Designing an antibody Fv against a YruB-family glutaredoxin-like protein

How does an antibody cover exposed hydrophobic side chains while also satisfying the charged groups and backbone polar atoms that lie among them? That is the chemical problem at this site on our target, a bacterial glutaredoxin-like protein of the YruB family. Every structure here is predicted, and every effect rests on a computed score for the interface rather than a measurement.

The target: MKVTVYSTTTCPFCRMLRDYLYSKSIQYEDVLLEEHPDRVDEAVSNSAHMGVPVTVVINDDGSKQTVIGFNKEKLDQIFK

The starting Fv: VH: QVQLVQSGAEVKKPGASVKVSCKAFGYTSTKYIIHWVRQAPGQGLEWVGWIYFGLPITRYAQKFQGRVTMTRDTSISTAYMELSRLRSDDTAVYYCARTPVLPNKGLDSWGQGTMVTVSS VL: DIQMTQSPSSVSASVGDRVTIACQASQYVGYSLNWYQQRPGKAPQLLIYAASRLQSGVPSRFSGSGSGTDFTLTINSLQPEDFATYYCQQLKEAPYTFGGGTKLEIK

In silico complex, binder last:
Amino acid sequence: MKVTVYSTTTCPFCRMLRDYLYSKSIQYEDVLLEEHPDRVDEAVSNSAHMGVPVTVVINDDGSKQTVIGFNKEKLDQIFK
Amino acid sequence: QVQLVQSGAEVKKPGASVKVSCKAFGYTSTKYIIHWVRQAPGQGLEWVGWIYFGLPITRYAQKFQGRVTMTRDTSISTAYMELSRLRSDDTAVYYCARTPVLPNKGLDSWGQGTMVTVSS
Amino acid sequence: DIQMTQSPSSVSASVGDRVTIACQASQYVGYSLNWYQQRPGKAPQLLIYAASRLQSGVPSRFSGSGSGTDFTLTINSLQPEDFATYYCQQLKEAPYTFGGGTKLEIK
């Protein structure tokens, strides 16, 4: 399972998501778009969404799940 | 200062198509979204959809699915909205508006609008 | 879809008055709420973003407040140029819906 989060430094939902992932001991790559502007196209492409946070989970079988914003119900289903 | 300039007014018959252009001046990046928003005479604002200028990724309101196509040409900094099978209730001013991905302030710059009149 | 309800639909006020305009979302939108001013015959202009942040060049007599589902735009000491229509818009998820508008008229 590979977890990537696209975020910004000033985003309140991004803080909530970081706290959630920390509480679940989930390892993830945090892509702060202010620091990685070259990955903006990637963020939009993976979500077809204009905002943050976006969580992309790639499972070991290659399947992909995307969570837009902070959606605890969806996150709980993924990270049981 | 960033500026969006739209194509001129259009008069169309029912069943025709219209293509409105929106040219951006003062931008050096492709990391922004162009929204299209329409306003029928005397009415409020209605979101039509958006296109990401960096890649041709689009989102349309369900109401316009199958009738609207948004494209862009990065070489001339221009976005397009084409609306087909026009009806009289498509008569409206069509605005383009910009949202940079960073910082995301929503629709922070607006074009002057393009009046599209659909009449028999 | 998230529906945005504005109230009142119109208000008559005098120069110098304090005016408040309400906007309610049908679902939680956090702070993803913008306010726009539209003068007659002109394109909308951004006033407030992220519920309470003033856009550059907007006078300090404008303020926004609220979060979640309930939001308010306040104009203190109304000026002649403030007679316009005001719209809220949620930006949490597409379709990025607008409120129905509030027309502010001179009394």
């Amino acid at each position: 399972m590979k977890v990537t989060v696209y975020s910004t430094t000033t985003c309140p939902f991004c803080r909530m998501l970081r706290d959630y992932l920390y509480s679940k001991s989930i390892q993830y790559e945090d892509v702060l778009l202010e620091e990685h502007p070259d990955r903006v196209d990637e963020a939009v492409s993976n979500s077809a969404h204009m905002g943050v946070p976006v969580t992309v989970v790639i499972n070991d079988d290659g399947s992909k799940q995307t969570v837009i914003g902070f959606n605890k119900e969806k996150l709980d289903q993924i990270f049981k | 200062q960033v500026q969006l300039v739209q194509s001129g007014a259009e008069v169309k018959k029912p069943g025709a198509s219209v293509k409105v252009s929106c040219k951006a001046f003062g931008y050096t990046s492709t990391k922004y979204i162009i929204h299209w928003v329409r306003q029928a005479p005397g009415q409020g604002l209605e979101w039509v959809g958006w296109i990401y200028f960096g890649l041709p990724i689009t989102r349309y309101a369900q109401k316009f699915q199958g009738r609207v196509t948004m494209t862009r040409d990065t070489s001339i900094s221009t976005a397009y909205m084409e609306l087909s099978r026009l009806r009289s209730d498509d008569t409206a001013v069509y605005y383009c508006a910009r949202t940079p991905v960073l910082p995301n302030k929503g629709l922070d710059s607006w074009g002057q609008g393009t009046m599209v009149t659909v009449s028999s | 879809d998230i529906q945005m309800t504005q109230s009142p639909s119109s208000v008559s006020a005098s120069v110098g008055d304090r005016v408040t305009i309400a906007c309610q979302a049908s679902q939680y939108v956090g702070y993803s709420l913008n306010w726009y001013q539209q003068r007659p015959g002109k394109a909308p202009q951004l006033l407030i973003y992220a519920a309470s942040r003033l856009q550059s060049g907007v006078p300090s007599r404008f303020s926004g407040s609220g979060s979640g589902t309930d939001f308010t735009l306040t104009i203190n000491s109304l000026q002649p140029e403030d007679f316009a229509t005001y719209y809220c818009q949620q930006l949490k998820e597409a379709p990025y819906t607008f409120g129905g508008g509030t027309k502010l008229e001179i009394k």

Numbering runs sequentially along each chain, and antibody residues carry the label VH or VL. At the start, VH Lys31, Tyr52, Leu55, Ile57 and Val101 lie along a target helix bearing Val40, Asp41, Val44 and Ser45. The following target loop, Ala48, His49 and Met50, meets both antibody chains, while VL Tyr28 rests against target Phe13. We compare each variant with the parent sequence, meaning the best design so far.

1. VH K31E + VH V101Q + VL G30E underperforms severely in silico. In the parent sequence, VH Lys31 in CDR-H1 forms a salt bridge with target Asp41 and joins VH Val101 against target Val40, while VL Gly30 grazes target Phe13. The variant cannot be placed reliably on the target. Putting a carboxylate opposite Asp41 plausibly turns attraction into repulsion, but the other replacements may contribute. We keep the parent sequence.

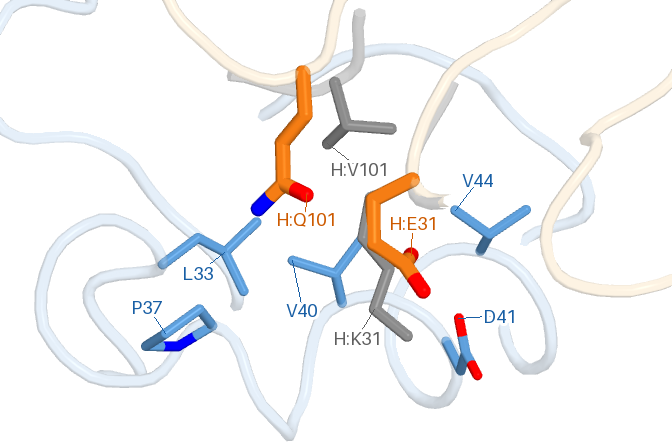
VH V101Q and K31E are overlaid on the parent pose near target Val40 and Asp41, with old side chains gray, new ones orange and target residues blue. In every panel, a dashed line is a polar contact in that particular model; the discussion ignores those that don't recur across predictions.

2. VH I33A + VL S32D is computed to be favorable and becomes the parent sequence. In CDR-H1, alanine still contacts target Met50, as isoleucine did. That methionine gains VH Trp50 and Tyr52 as partners and loses VH His35 and VL Tyr96, while VH Trp50 also reaches target Val44. The smaller side chain may let Met50 settle against the CDR-H2 rings. However, VL Asp32 makes a faint new contact with target Phe13, and we cannot divide the credit.

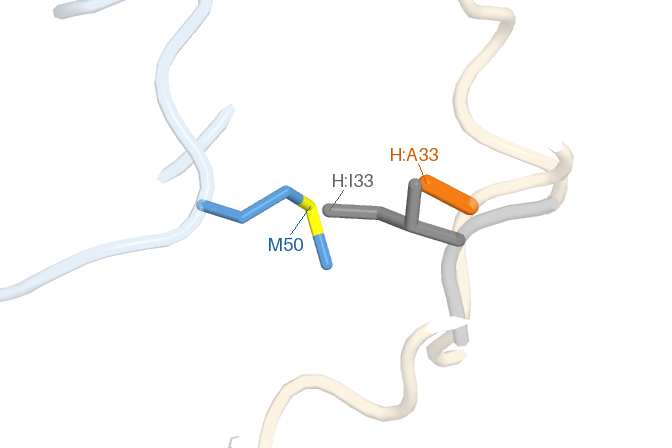
VH I33A is shown beside target Met50.

3. VL Y28N is predicted to be tolerated, with no real gain, and is not carried forward. This CDR-L1 tyrosine now only brushes target Phe13, and asparagine makes no lasting contact. There seems to be little to lose by removing the ring.

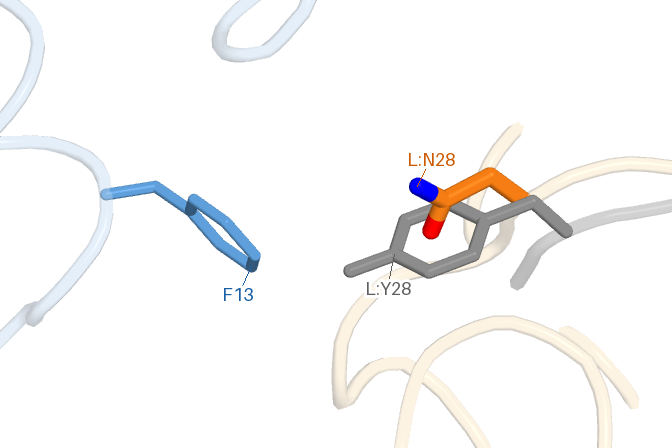
VL Y28N appears with target Phe13.

4. VH W50Y is inferior by the score, so tryptophan stays. In CDR-H2, its indole spreads across target Val44, Ala48, His49 and Met50. Tyrosine retains the packing on Met50 and trades the rest for hydrogen bonds to the backbone of Ala48 and His49. This lone replacement suggests that broad coverage is worth more here than the new bonds, whose partners must first give up water.

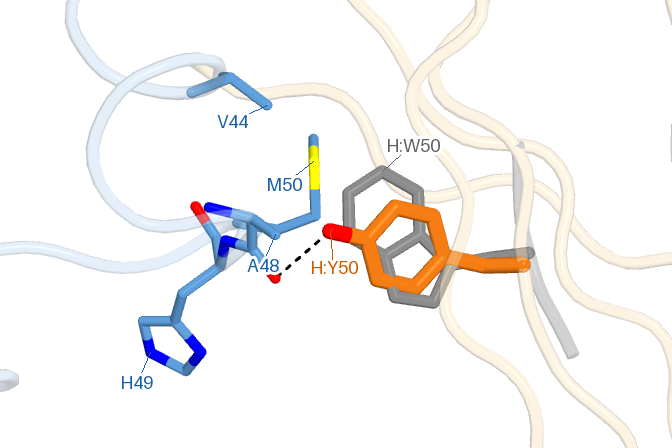
VH W50Y is drawn with target Val44, Ala48, His49 and Met50.

5. VL G30Q + VL L91I + VL Y96R is predicted to be highly damaging and is dropped. In the parent CDR-L3, VL Tyr96 lies against target His49 and hydrogen bonds to it. VL Leu91 skims the same histidine, and VL Gly30 skims target Phe13. No dependable pose emerges for the variant. A charged arginine may suit this spot poorly, though we cannot separate it from its companions.

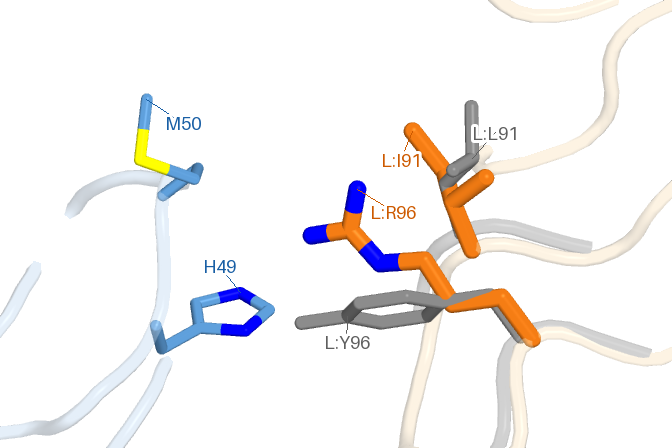
VL Y96R and L91I are superimposed on the parent pose beside target His49 and Met50.

6. VH A33L + VH G54Y + VL D32M is computed to be strongly unfavorable and is set aside. Beforehand, VH Ala33 contacts target Met50, while VH Gly54 and VL Asp32 lightly touch target Asp41 and Phe13, respectively. Every replacement adds bulk, so crowding is a reasonable guess, but the modelled complex is too uncertain to show it.

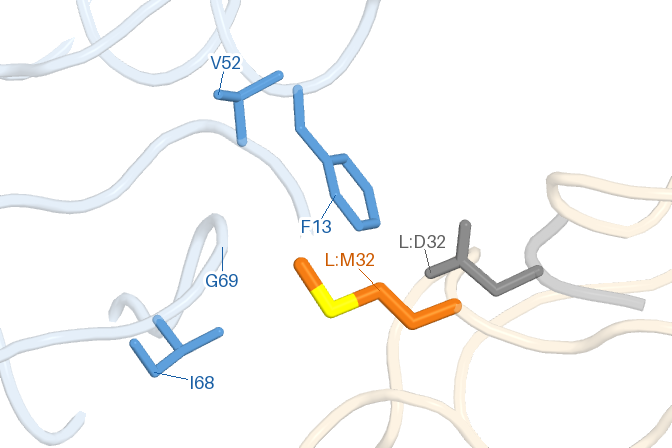
VL D32M is shown with target Phe13, Val52, Ile68 and Gly69.

7. VH L55F + VH T99S + VL Y31S underperforms the parent sequence in silico and is not kept. In CDR-H2, VH Leu55 rests on target Asp41, whereas phenylalanine moves to target Ser45, and VH Ile57 loses target Val44. VH Ser99 remains as marginal at target Met50 as threonine was, and neither residue at VL 31 holds a contact. The larger ring may disturb the fit along the helix, even though VL Tyr28 regains its packing on target Phe13.

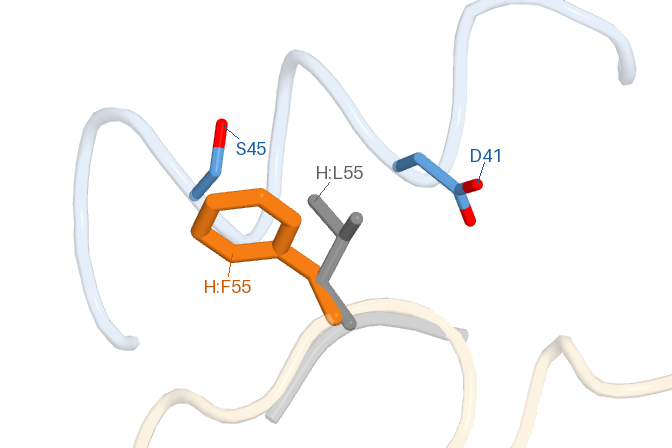
VH L55F appears beside target Asp41 and Ser45.

8. VH Y52N + VH I57V + VH N104P is far inferior by the score, and the parent sequence stands. VH Tyr52 normally hydrogen bonds to target Asp41 and presses against Asp41, Val44 and Met50. VH Ile57 covers target Val44, Ser45 and Ala48, and VH Asn104 in CDR-H3 bonds to the Met50 backbone. The variant has no trustworthy pose. Shorter side chains probably sacrifice packing, and proline cannot donate a hydrogen bond, so several losses may add up.

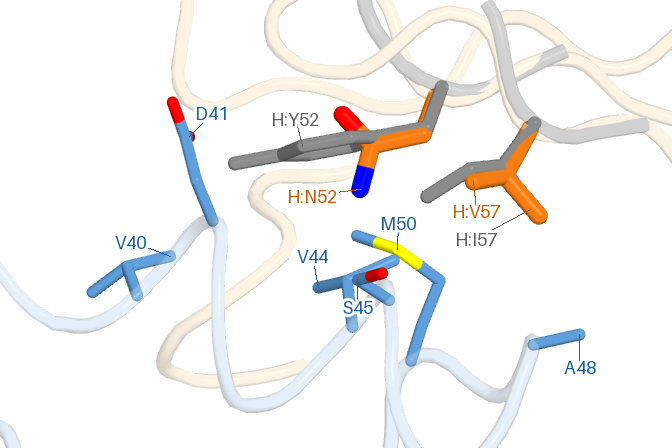
VH Y52N and I57V are laid onto the parent pose near target Asp41, Val44, Ser45, Ala48 and Met50.

9. VH L55V + VL Y96W comes out about level in silico, leaving the parent sequence unchanged. Valine preserves leucine's contact with target Asp41, although VH Ile57 loses target Val44. Tryptophan gives up tyrosine's hydrogen bond and packing with target His49 and leans on Met50 instead. Either these exchanges cost little, or their effects cancel.

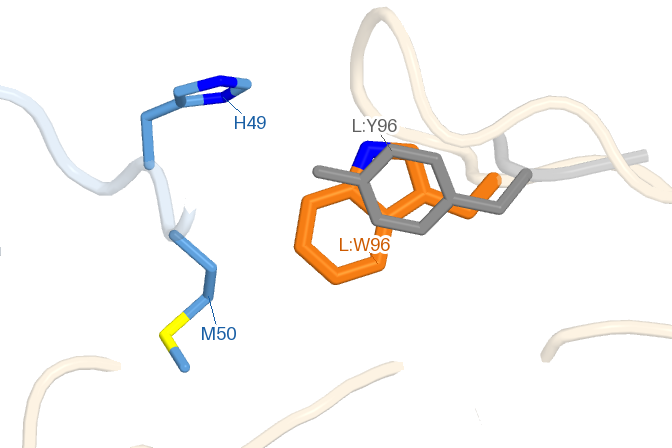
VL Y96W is drawn with target His49 and Met50.

10. VH L55F + VL Y28E + VL L91F is computed to be unfavorable and is discarded. Once again, phenylalanine at VH 55 shifts the contact from target Asp41 to Ser45, and VH Ile57 loses target Val44. The VL replacements give up faint contacts with target Phe13 and His49, and VL Tyr96 stops packing against that histidine. The repetition casts suspicion on VH Phe55 without isolating it. Losing Val44 is unlikely to be the whole explanation, since variant 9 tolerates that.

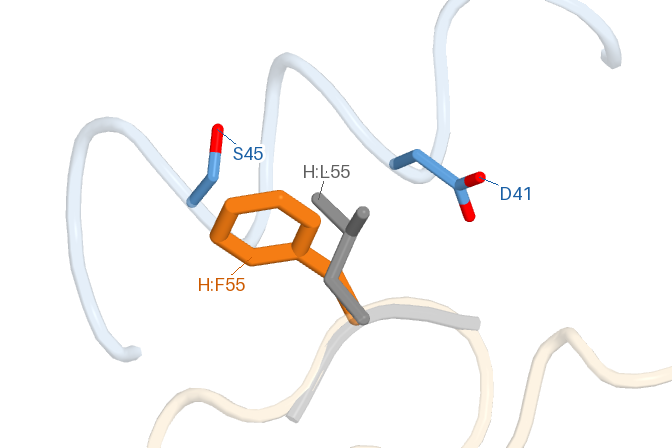
Target Asp41 and Ser45 are shown around VH L55F.

11. VH Y52R + VH L102H is predicted to be severely damaging, so neither replacement is retained. They remove the tyrosine that spans target Asp41, Val44 and Met50, along with a CDR-H3 leucine lying against target Leu33. We might expect arginine to pair with Asp41, but no reliable complex is predicted. A possible charge pair apparently cannot make up for the combined changes in shape and polarity.

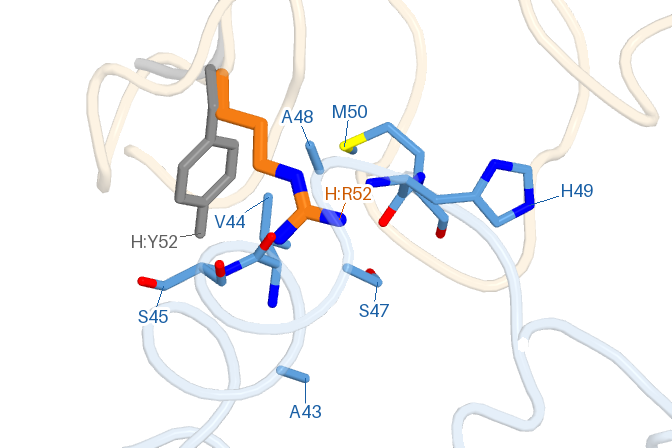
VH Y52R is overlaid on the parent pose near target Val44, Ser45, Ala48 and Met50.

12. VL Y28F is essentially neutral by the score, and tyrosine remains. Its glancing contact with target Phe13 gives way to no stable contact at all. Together with the asparagine variant, this suggests that the position asks little of its side chain in this parent sequence.

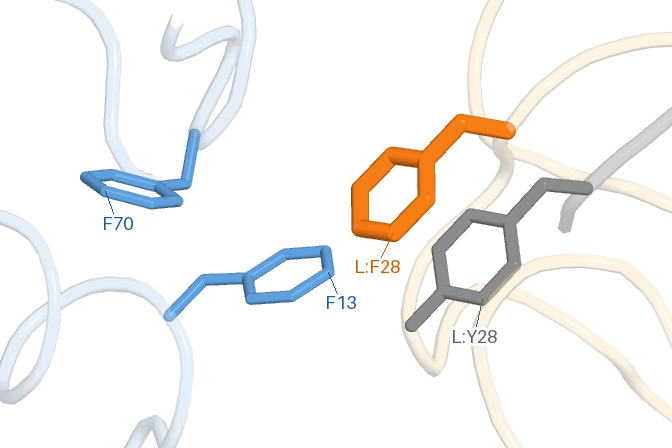
VL Y28F appears with target Phe13 and Phe70.

13. VH I57L is predicted to be tolerated but offers no advantage, and we keep isoleucine. Leucine maintains the CDR-H2 contacts with target Val44 and Ala48 while letting go of Ser45. Covering those nonpolar side chains seems to be enough, whichever way the residue branches.

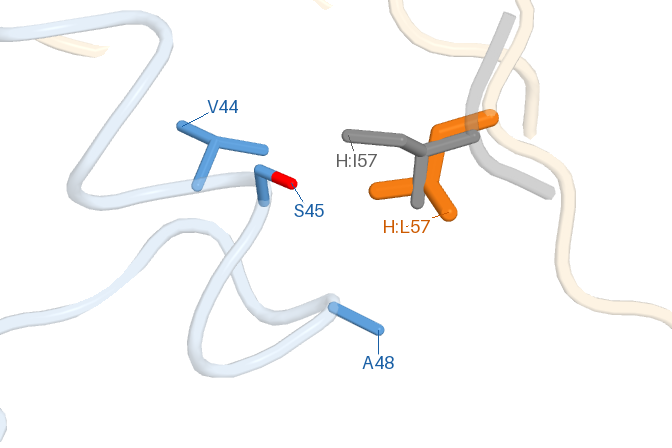
VH I57L is shown against target Val44, Ser45 and Ala48.

14. VH T99Q outperforms in silico and gives us a new parent sequence. Threonine at this CDR-H3 position scarcely reaches target Met50, whereas glutamine packs against it. Because the replacement comes alone, the gain belongs to it. The likely reason is reach: glutamine has a polar tip, but its longer side chain also offers surface for enclosing the methionine.

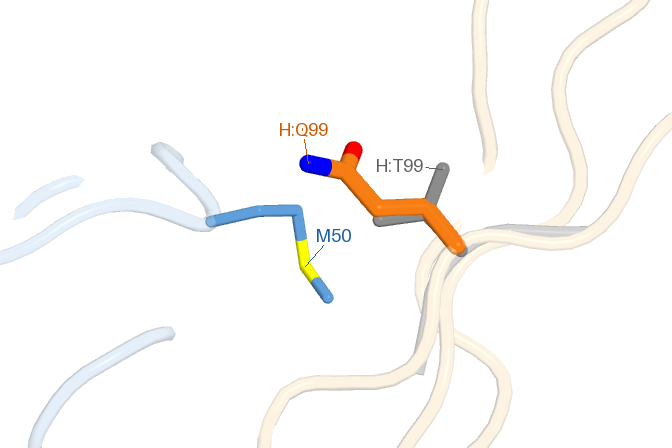
VH T99Q is drawn next to target Met50.

15. VH W50V + VH G54R + VL L91N is computed to be very unfavorable and is dropped. In the parent sequence, VH Trp50 covers target Ala48 and Met50, while VH Gly54 and VL Leu91 just reach target Asp41 and His49, respectively. The variant's placement is too uncertain to describe. Valine cannot supply an indole's surface, an explanation consistent with variant 4, although the other replacements may add to the cost.

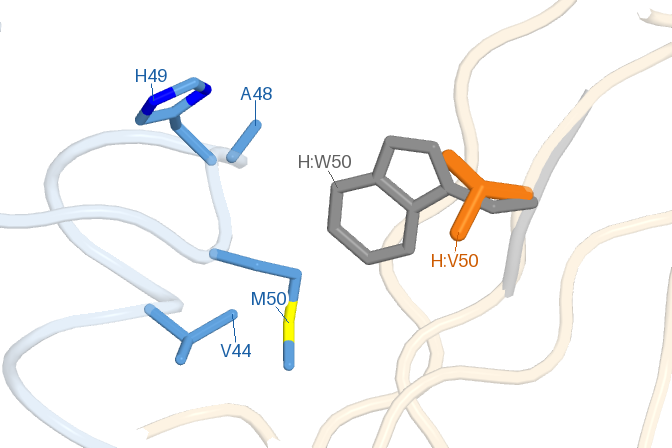
VH W50V is superimposed on the parent pose with target Val44, Ala48, His49 and Met50.

16. VH Y52M + VH G54N + VH V101I underperforms by a wide margin in silico, and the parent sequence holds. Methionine lacks the ring and hydroxyl with which VH Tyr52 engages target Asp41. Asparagine adds a side chain where VH Gly54 grazes that aspartate, and isoleucine enlarges VH Val101 against target Val40 and Met50. No credible pose results. Every variant replacing VH Tyr52 or Gly54 fares very poorly, though always with other replacements present.

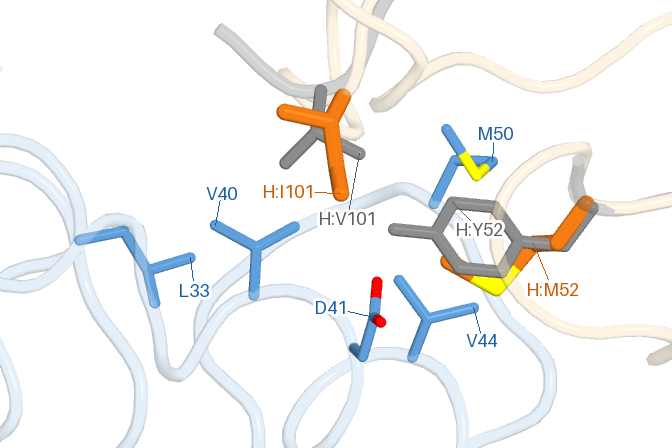
VH Y52M and V101I are laid onto the parent pose near target Val40, Asp41, Val44 and Met50.

17. VH P100D + VL Q55H + VL K92L is predicted to be advantageous, and all three enter the parent sequence. VH Asp100, like proline, only brushes target Met50, and VL 55 has no consistent contact before or after. VL Leu92 keeps lysine's light touch on target His49 and adds one on Ile68. Elsewhere, VL Tyr31 now packs against target Pro12, and VL Arg53 hydrogen bonds to the backbone of target Thr10. VL may be seated a little differently, but the contacts do not reveal which replacement is responsible.

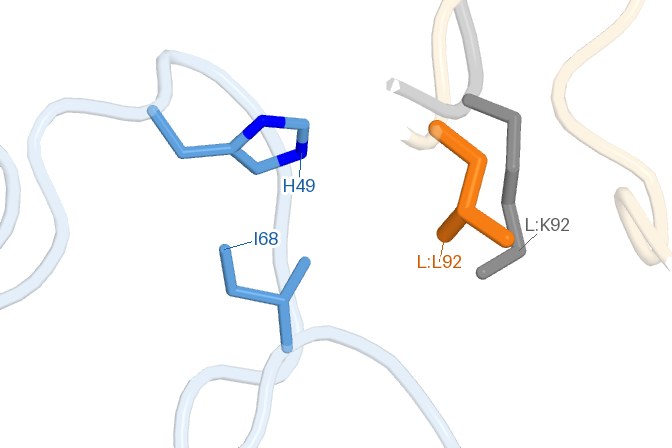
VL K92L appears with target His49 and Ile68.

18. VH Q99W + VL L92Q + VL Y96H is inferior by the score and is not adopted. VH Trp99 extends the contact from target Met50 to Gly51, and VL Gln92 packs against target Ile68 and bonds to its backbone. VL Tyr28 leaves target Phe13 for Phe70 and Asn71, and VL Arg53 replaces VL Tyr31 against target Pro12. Meanwhile, VL His96 loses tyrosine's hydrogen bond and hardly reaches target His49, and VH Arg59 stops packing on target Ala48. The new contacts apparently fail to repay the disruption.

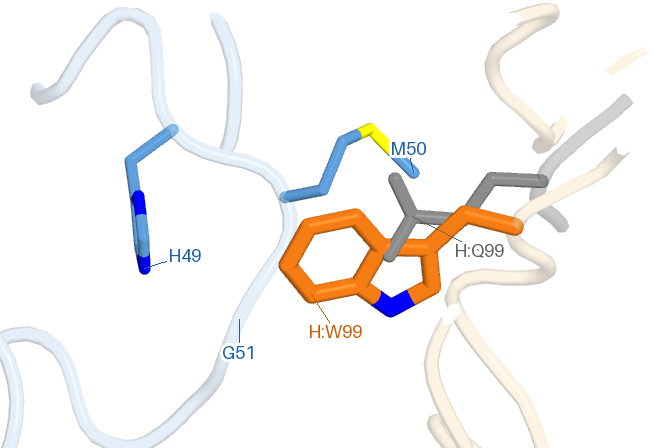
VH Q99W is shown with target His49, Met50 and Gly51.

The best design overall is variant 17, which carries VH I33A + T99Q + P100D and VL S32D + Q55H + K92L. It is far superior to the start by the score, although its interface is predicted with only moderate confidence.

Its sequence: VH: QVQLVQSGAEVKKPGASVKVSCKAFGYTSTKYAIHWVRQAPGQGLEWVGWIYFGLPITRYAQKFQGRVTMTRDTSISTAYMELSRLRSDDTAVYYCARQDVLPNKGLDSWGQGTMVTVSS VL: DIQMTQSPSSVSASVGDRVTIACQASQYVGYDLNWYQQRPGKAPQLLIYAASRLHSGVPSRFSGSGSGTDFTLTINSLQPEDFATYYCQQLLEAPYTFGGGTKLEIK

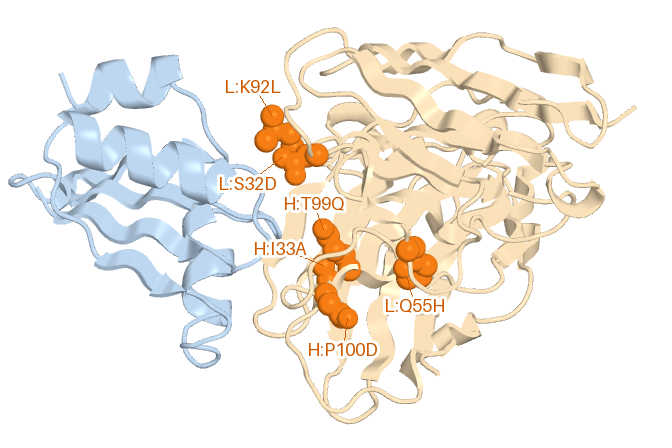
The whole final complex is shown with the target pale blue, the binder pale orange and side chains that differ from the start as orange spheres.

So what does this target want? The predictions favor a close enclosure of target Met50, with a broad tryptophan at VH 50 and the reach of glutamine at VH 99, both supported by single replacements. A small alanine at VH 33 fits that picture, though it arrives with a partner. VH Val101 adds nonpolar contact, and VH Arg59 and Asn104 hydrogen bond to the target loop's backbone.

Along the target helix, the favored design meets Asp41 with a positive charge at VH 31 and tyrosine at VH 52, and it keeps aliphatic side chains at VH 55 and 57. It holds tyrosine at VL 96 beside target His49, where tryptophan also appears acceptable, and extends to target Thr10 and Pro12 through VL Arg53 and Tyr31. VL 28 is comparatively permissive.

The predictions argue against shrinking VH Trp50. With less certainty, because the replacements come in groups, they also discourage an acid at VH 31, losing VH Tyr52, added bulk at VH 54 or 55, and arginine or histidine at VL 96. At this site, they favor preserving close packing and established polar partners over trading them for new hydrogen bonds.